The target is an Antirepressor protein ant N-terminal domain-containing protein from Alteromonas: MTEPTAKFKTIIEFHGMLLTVITYENTDYIPLKPIVEMLGLQWKSAREAAISGDNRELYGCCELKEPVFNSFDTLKGAKNTMFILLESCEMYLARVNTTRVRANGNETVADNLLALQKEWRKALHDYETKGIAFKASKGSDLVKLDKIKDPHIRAEYARDINERYGMNIPIGRQTVMDV

The starting design is a 94-residue minibinder: SYKELVAAIAKRLRSKGLEVAVEALARFLASSPSSDAFRAPPPDDKSSAAQWFKKVLEVVDKSADHYSPDQQKVMVDQLIKAFRFAIFQEAEER

A model of the two together, with the target as the first chain:
Amino acid sequence: MTEPTAKFKTIIEFHGMLLTVITYENTDYIPLKPIVEMLGLQWKSAREAAISGDNRELYGCCELKEPVFNSFDTLKGAKNTMFILLESCEMYLARVNTTRVRANGNETVADNLLALQKEWRKALHDYETKGIAFKASKGSDLVKLDKIKDPHIRAEYARDINERYGMNIPIGRQTVMDV
Amino acid sequence: SYKELVAAIAKRLRSKGLEVAVEALARFLASSPSSDAFRAPPPDDKSSAAQWFKKVLEVVDKSADHYSPDQQKVMVDQLIKAFRFAIFQEAEER
Repeated sequence: MTEPTAKFKTIIEFHGMLLTVITYENTDYIPLKPIVEMLGLQWKSAREAAISGDNRELYGCCELKEPVFNSFDTLKGAKNTMFILLESCEMYLARVNTTRVRANGNETVADNLLALQKEWRKALHDYETKGIAFKASKGSDLVKLDKIKDPHIRAEYARDINERYGMNIPIGRQTVMDV
Repeated sequence: SYKELVAAIAKRLRSKGLEVAVEALARFLASSPSSDAFRAPPPDDKSSAAQWFKKVLEVVDKSADHYSPDQQKVMVDQLIKAFRFAIFQEAEER
């Protein structure tokens, strides 16, 4: 009998976390335990919650075999490891209770995660009401603003940036010359 | 060599102040002193291993620098797994 085996694909950075990505049946997965541990949560209870009820389907939970090594290049064997879909990473993190992360002494992680949850809350709302959502990034938005040539569009975009990030980029009619 | 590439990763982690991660990588490097991977030719720019190391360096550069010692151990475990997988898969493709 052939057990399902994960095939290594790459390593990624996701909001400060380093995560291995594997492929199984042309679908990308990430290991759940490192995410839980980076949040400072208890693995046993987090695993039980992730596979309970409809969460298993929502996250795409599956156990896949991972190689285990004795040394640099010596394969020891394999073990079953819990994975979730790569595309479910945001959904998993959005449903994490940041109060519990904070209570476990991980205040910076909790603050960063809450900020991401708020950003995704806005993105989801925009998708549902406007049919499109823009990924907000202070650095990216400032670069885009610098490239906008039309003064009215630039002013409206600057106003949105100011409201979103609490900035004071000049707006008004500065692009309309009296001279 | 792979040993030199792992040392480059450790240097990047040290520059971020992640000393627990650096120590764990040093232990990993010491655990395979005579492995064939250390004797293998350096990966060229087009090999999957070379591309993987380039990706790993980019990922480490972008990683957060506020990790606790326990979180640094988790991060290094992910790095070591990825490194071992890439070497194992490259060897199988030969």

Binder helices 3 and 4 lie across a largely hydrophobic site that includes the target's strand residues F8, I11, L18 and F69 and its helical residues P34 and M38. Several more binder side chains gather around F72, in a target loop. All structures here are computed, and the effect of each change is inferred from those predictions rather than measured. Each trial alters the reference, meaning the best binder so far.

## Trial 1

Does K55H/L79G/R84K reduce the binder's predicted affinity? Yes, sharply, and no reliable pose emerges. In the reference, binder K55 touches target I11, L79 meets target I11 and L18, and R84 rests on target F69. Glycine removes a hydrophobic side chain and may destabilize helix 4, though any of the changes could contribute.

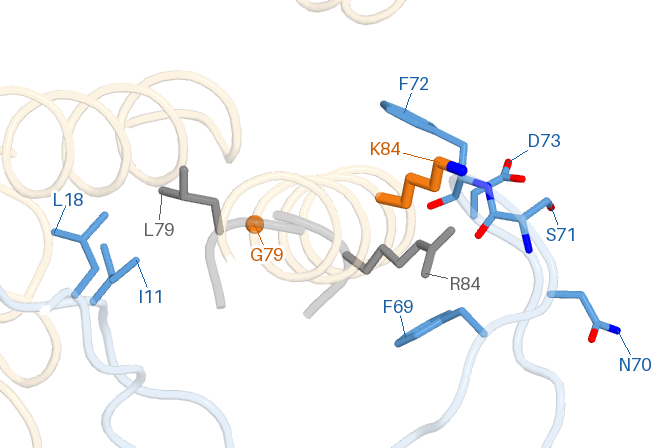
R84K and L79G are overlaid on the earlier pose near target I11, L18 and F69, with old side chains gray, new ones orange and target residues blue. Each close-up shows one of several predicted models, with close polar atoms joined by dashes; some don't hold up in repeat predictions, and the text doesn't count them.

## Trial 2

Would Q78K/F85L help or hurt the modelled interaction? It would hurt badly, leaving the binder's placement uncertain. On helix 4, Q78 normally hydrogen-bonds to target T20, while F85 sits among target F8, E66, P67 and F69. Lysine's side chain cannot accept a hydrogen bond and leucine fills less space than phenylalanine, so both contacts may suffer.

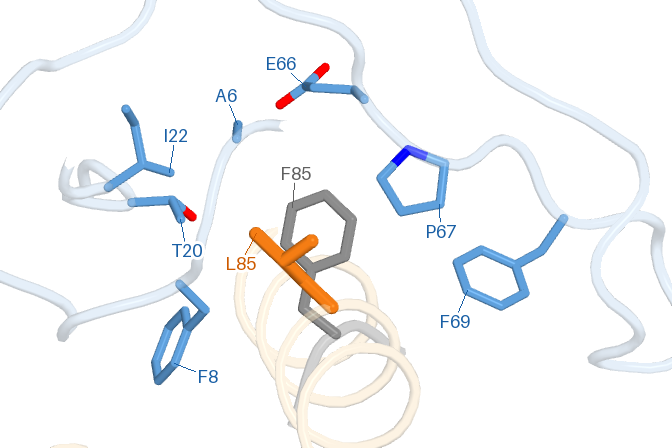
F85L is shown with target F8, E66, P67 and F69.

## Trial 3

Is it true that K81Q/F83G would leave predicted binding unaffected? No, it would drop. Binder Q81 gains a hydrogen bond to the backbone of target P67, but G83 gives up the ring that lay against target F72. Lost packing, or a more flexible helix 4, may outweigh the new bond.

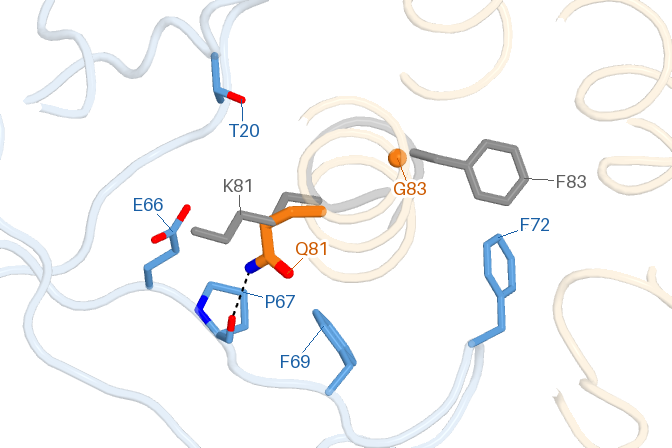
K81Q and F83G appear with target E66, P67 and F72.

## Trial 4

Is H66R/M75Q bad news for binding? Yes, predicted binding suffers. In the reference, H66 on helix 3 touches target T108, and M75 on helix 4 touches target L18. The variant cannot be placed with confidence, so there are no new contacts to explain the decline.

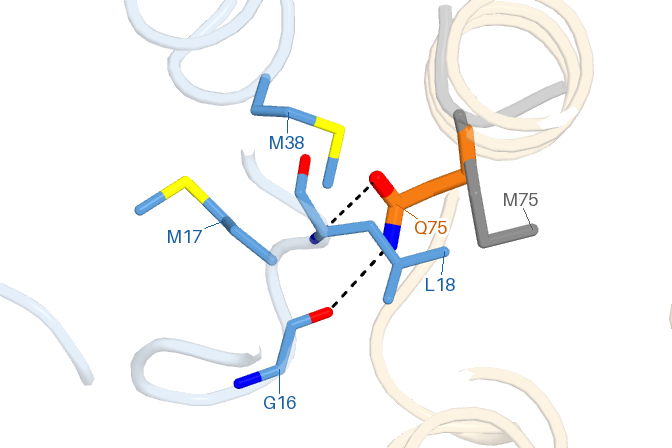
M75Q is shown with target M17, L18 and M38.

## Trial 5

Does M75Q/A86I reduce the expected affinity? No, it raises it, and this design becomes the reference. Binder Q75 keeps the contact with target L18, adds a hydrogen bond to its backbone, and reaches target M17 and M38. Further along helix 4, I86 offers target F8 more hydrophobic surface than alanine. Since M75Q also appears in the previous trial, its companion change evidently matters.

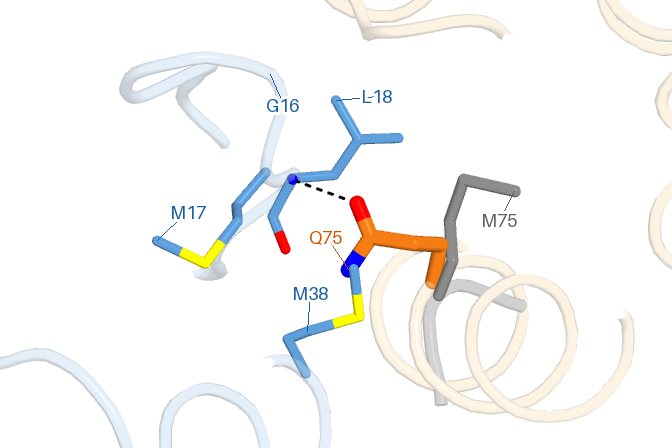
M75Q appears with target G16, M17, L18 and M38.

## Trial 6

Would S63N/R84Q/F85W help or hurt the predicted interaction? It would help, and all three changes join the reference. Binder W85 retains target F8 and P67 and extends to I22 and E66, suggesting that the larger ring fills this space better. On helix 3, position 63 switches from target L18 to G16. Binder Q84 stays against target F69 but gives up arginine's salt bridge to target D73. The credit cannot be divided among them.

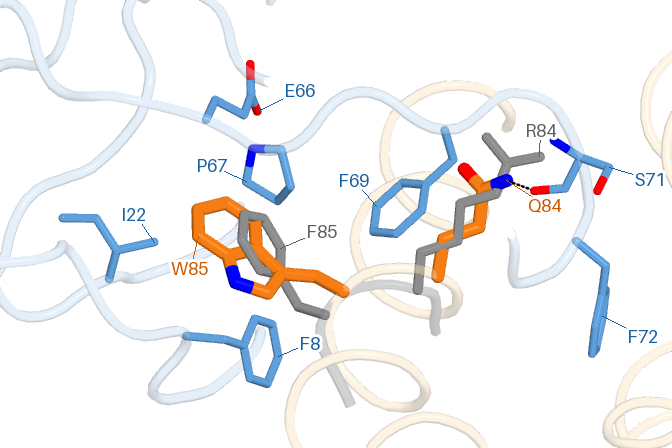
F85W and R84Q are shown with target F8, I22, E66, P67 and F69.

## Trial 7

Would Q75A/Q89L leave computed binding unaffected? No, it would fall steeply. Binder A75 keeps only target L18, and L89 keeps only target F8. Each replaced glutamine hydrogen-bonds to the backbone of a target strand, which neither new side chain can do, so helix 4 probably loses useful anchors.

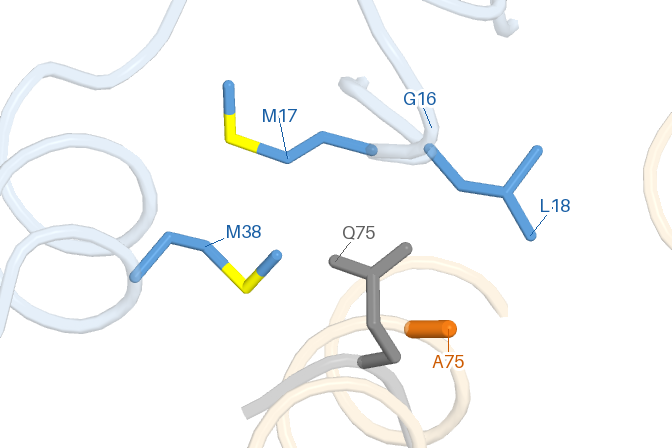
Q75A appears with target M17, L18 and M38.

## Trial 8

Is L79V/F83R bad news for the interaction? Yes, predicted binding suffers greatly, and the binder shifts on the target. The shorter V79 only grazes target L18, which leucine presses against. Binder R83 brings a charge near target F72 and D73 without engaging either firmly. Looser packing beneath helix 4 is a plausible cause.

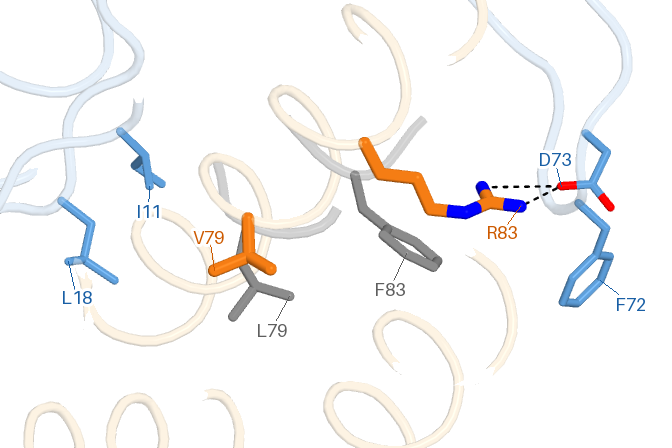
L79V and F83R are shown with target I11, L18, F72 and D73.

## Trial 9

Does P43E/A82S/I86Y reduce the modelled affinity? Yes, it does. Binder loop position 43 has no lasting contact before or after. Binder S82 trades target I11 for a hydrogen bond to T20, and both S82 and Y86 still touch target F8. Tyrosine may fit there less well than isoleucine, but the contacts do not settle the cause.

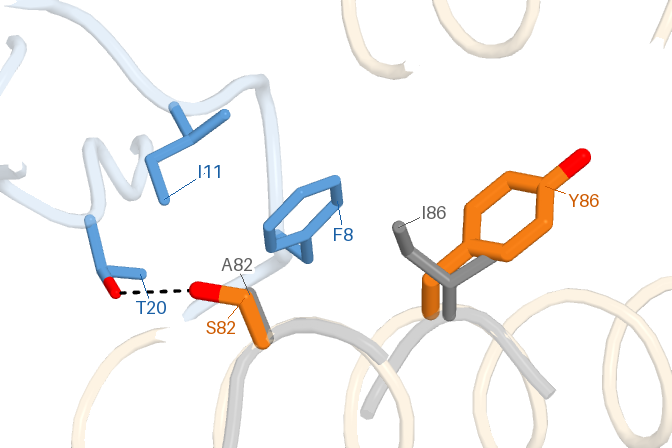
A82S and I86Y appear with target F8, I11 and T20.

## Trial 10

Would Y2F/Q89F help or hurt predicted binding? It would hurt a great deal. F2, on binder helix 1, gains contact with target F72. However, F89 loses glutamine's packing against target K7 and F8, along with its hydrogen bond to the F8 backbone. Together with trial 7, this suggests that Q89 matters, though neither trial changes it alone.

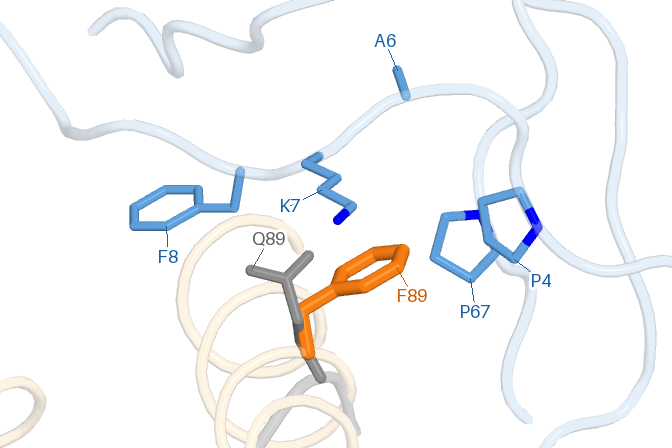
Q89F is shown with target A6, K7 and F8.

## Trial 11

Is it true that A37R/V74W would leave expected binding unaffected? Yes, essentially, so the reference stays. Binder loop position 37 still only brushes target D73. On helix 4, W74 keeps valine's contacts, adds target M17 and L19, and hydrogen-bonds to target E37. Meanwhile binder Y67 and Q71 lose target M38, so gains and losses may cancel.

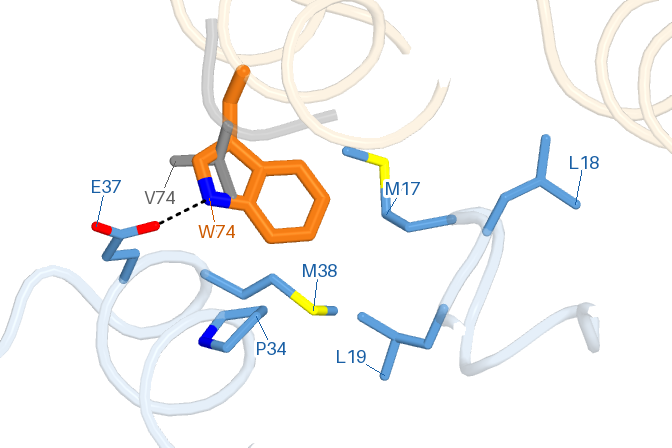
V74W appears with target M17, L19, P34, E37 and M38.

## Trial 12

Is V74A/I86F bad news for binding? Yes, the prediction is far worse. Binder V74 nestles against target P34, E37 and M38, whereas alanine hardly reaches E37. Position 86 still meets target F8. Uncovering the target helix probably costs something, though the bulkier F86 could also contribute.

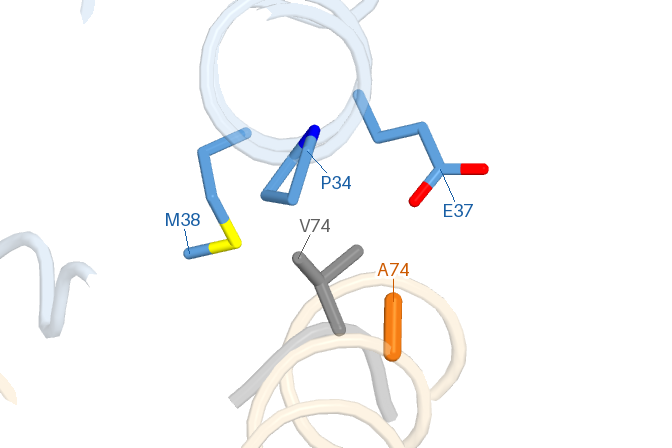
V74A is shown with target P34, E37 and M38.

## Trial 13

Does F38E/Q84K/I87A reduce the computed affinity? Yes, greatly, and the pose moves. Binder K84 forms a salt bridge with target D73, but binder S35 loses its hydrogen bond to that residue. Neither E38 nor A87 holds a target contact. Replacing two hydrophobic side chains may disturb the binder's own packing more than a charge pair can repay.

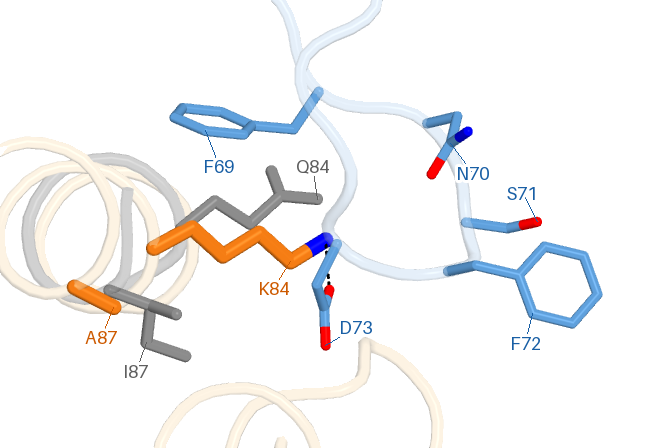
Q84K and I87A appear with target F69, F72 and D73.

## Trial 14

Would Y67W/Q78E help or hurt the modelled interaction? It would help, and this pair enters the reference. Binder E78 stays against target P34 and gains a hydrogen bond to target T20, whose hydroxyl suits a carboxylate. In the loop before helix 4, W67 loses tyrosine's hydrogen bond to target G16 and only skims the surface. Binder N63 also gains a bond to target E13. The new polar contacts may explain the gain, but neither change is tested alone.

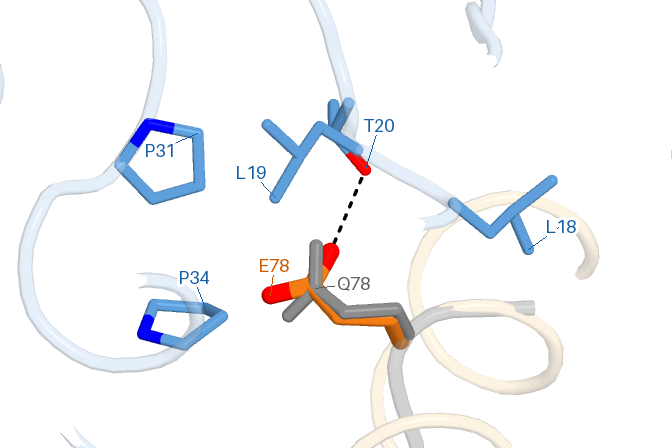
Q78E is shown with target L18, T20 and P34.

## Trial 15

Would A82S/F88H leave predicted binding unaffected? Yes, more or less, and the pair is not kept. Binder S82 touches target F8 as alanine does, while H88 keeps target F69 but loses target L75. That outer contact of helix 4 seems dispensable here.

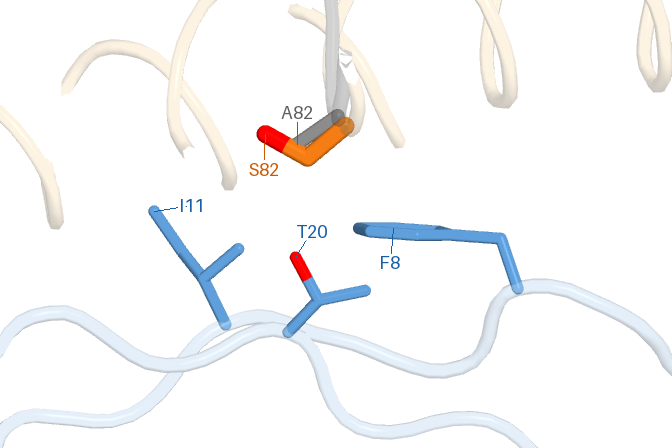
A82S appears with target F8, I11 and T20.

## Trial 16

Is S31R/S47R bad news for the interaction? Yes, predicted binding drops steeply. R31, on binder helix 2, settles against target S71, which serine scarcely reaches, and loop residue R47 stays off the interface. Elsewhere, binder Y2 loses target F72 and binder K55 loses target I11. The effect may be indirect, as the local contacts do not explain its size.

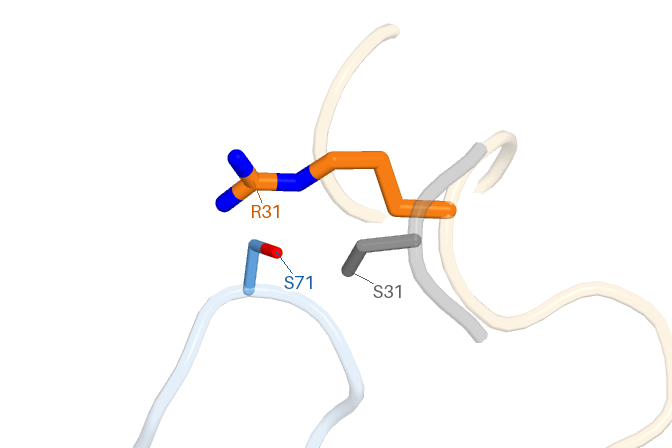
S31R is shown with target S71.

## Trial 17

Does H66R/A82S reduce the expected affinity? No, it leaves it about the same, and the reference stands. Binder position 66 has no persistent contact with either side chain, and position 82 moves from target F8 to T20. As in trial 15, serine seems an acceptable substitute for the similarly small alanine.

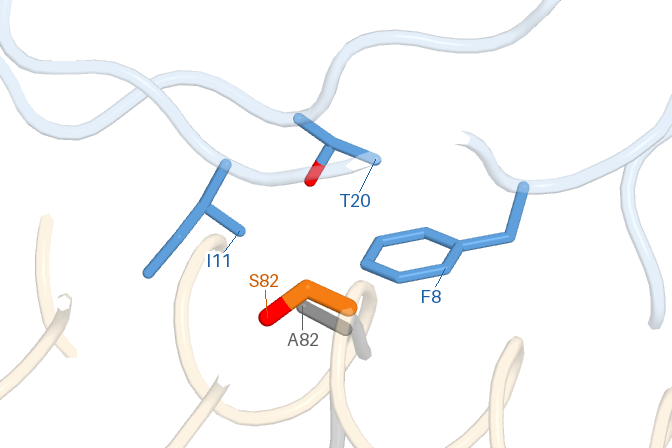
A82S is shown with target F8, I11 and T20.

## What the target wants

The best design comes from trial 14, carries S63N/Y67W/M75Q/Q78E/R84Q/F85W/A86I, and is predicted to bind far better than the start: SYKELVAAIAKRLRSKGLEVAVEALARFLASSPSSDAFRAPPPDDKSSAAQWFKKVLEVVDKNADHWSPDQQKVQVDELIKAFQWIIFQEAEER

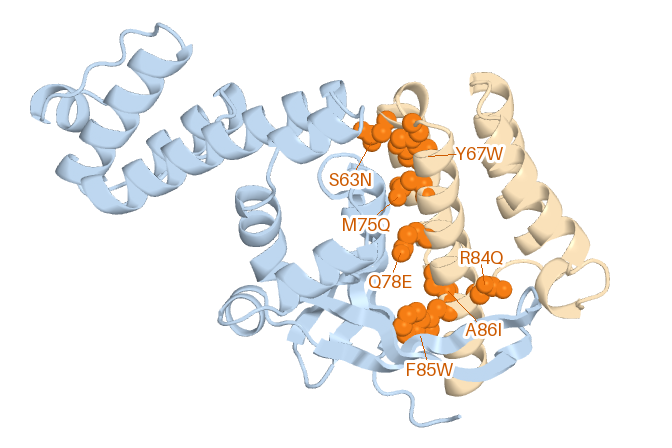
The final complex shows the target in pale blue and the binder in pale orange, with side chains that differ from the start as orange spheres.

The predictions favor a helix 4 that combines hydrophobic packing with well-placed hydrogen bonds. For packing, that means a large aromatic at binder position 85, among target F8, I22 and P67, with isoleucine at 86 and a small residue at 82 beside target F8. Position 74 appears to need at least valine's bulk against the target helix, and leucine is worth keeping at 79.

For hydrogen bonds, they favor glutamines at binder positions 75 and 89, reaching the backbone of target L18 and F8, and glutamate at 78 facing target T20. In support, binder K62 and N63 pair with target E13, while binder Y2, F28, F38 and F83 surround target F72.

The predictions disfavor designs that put glycine in helix 4, shrink positions 74, 79 or 85, place an aromatic at 86, or make 89 hydrophobic. These changes all come with others, so each warning is an inference. An added salt bridge or a broader contact does not ensure better predicted binding, especially when existing contacts give way.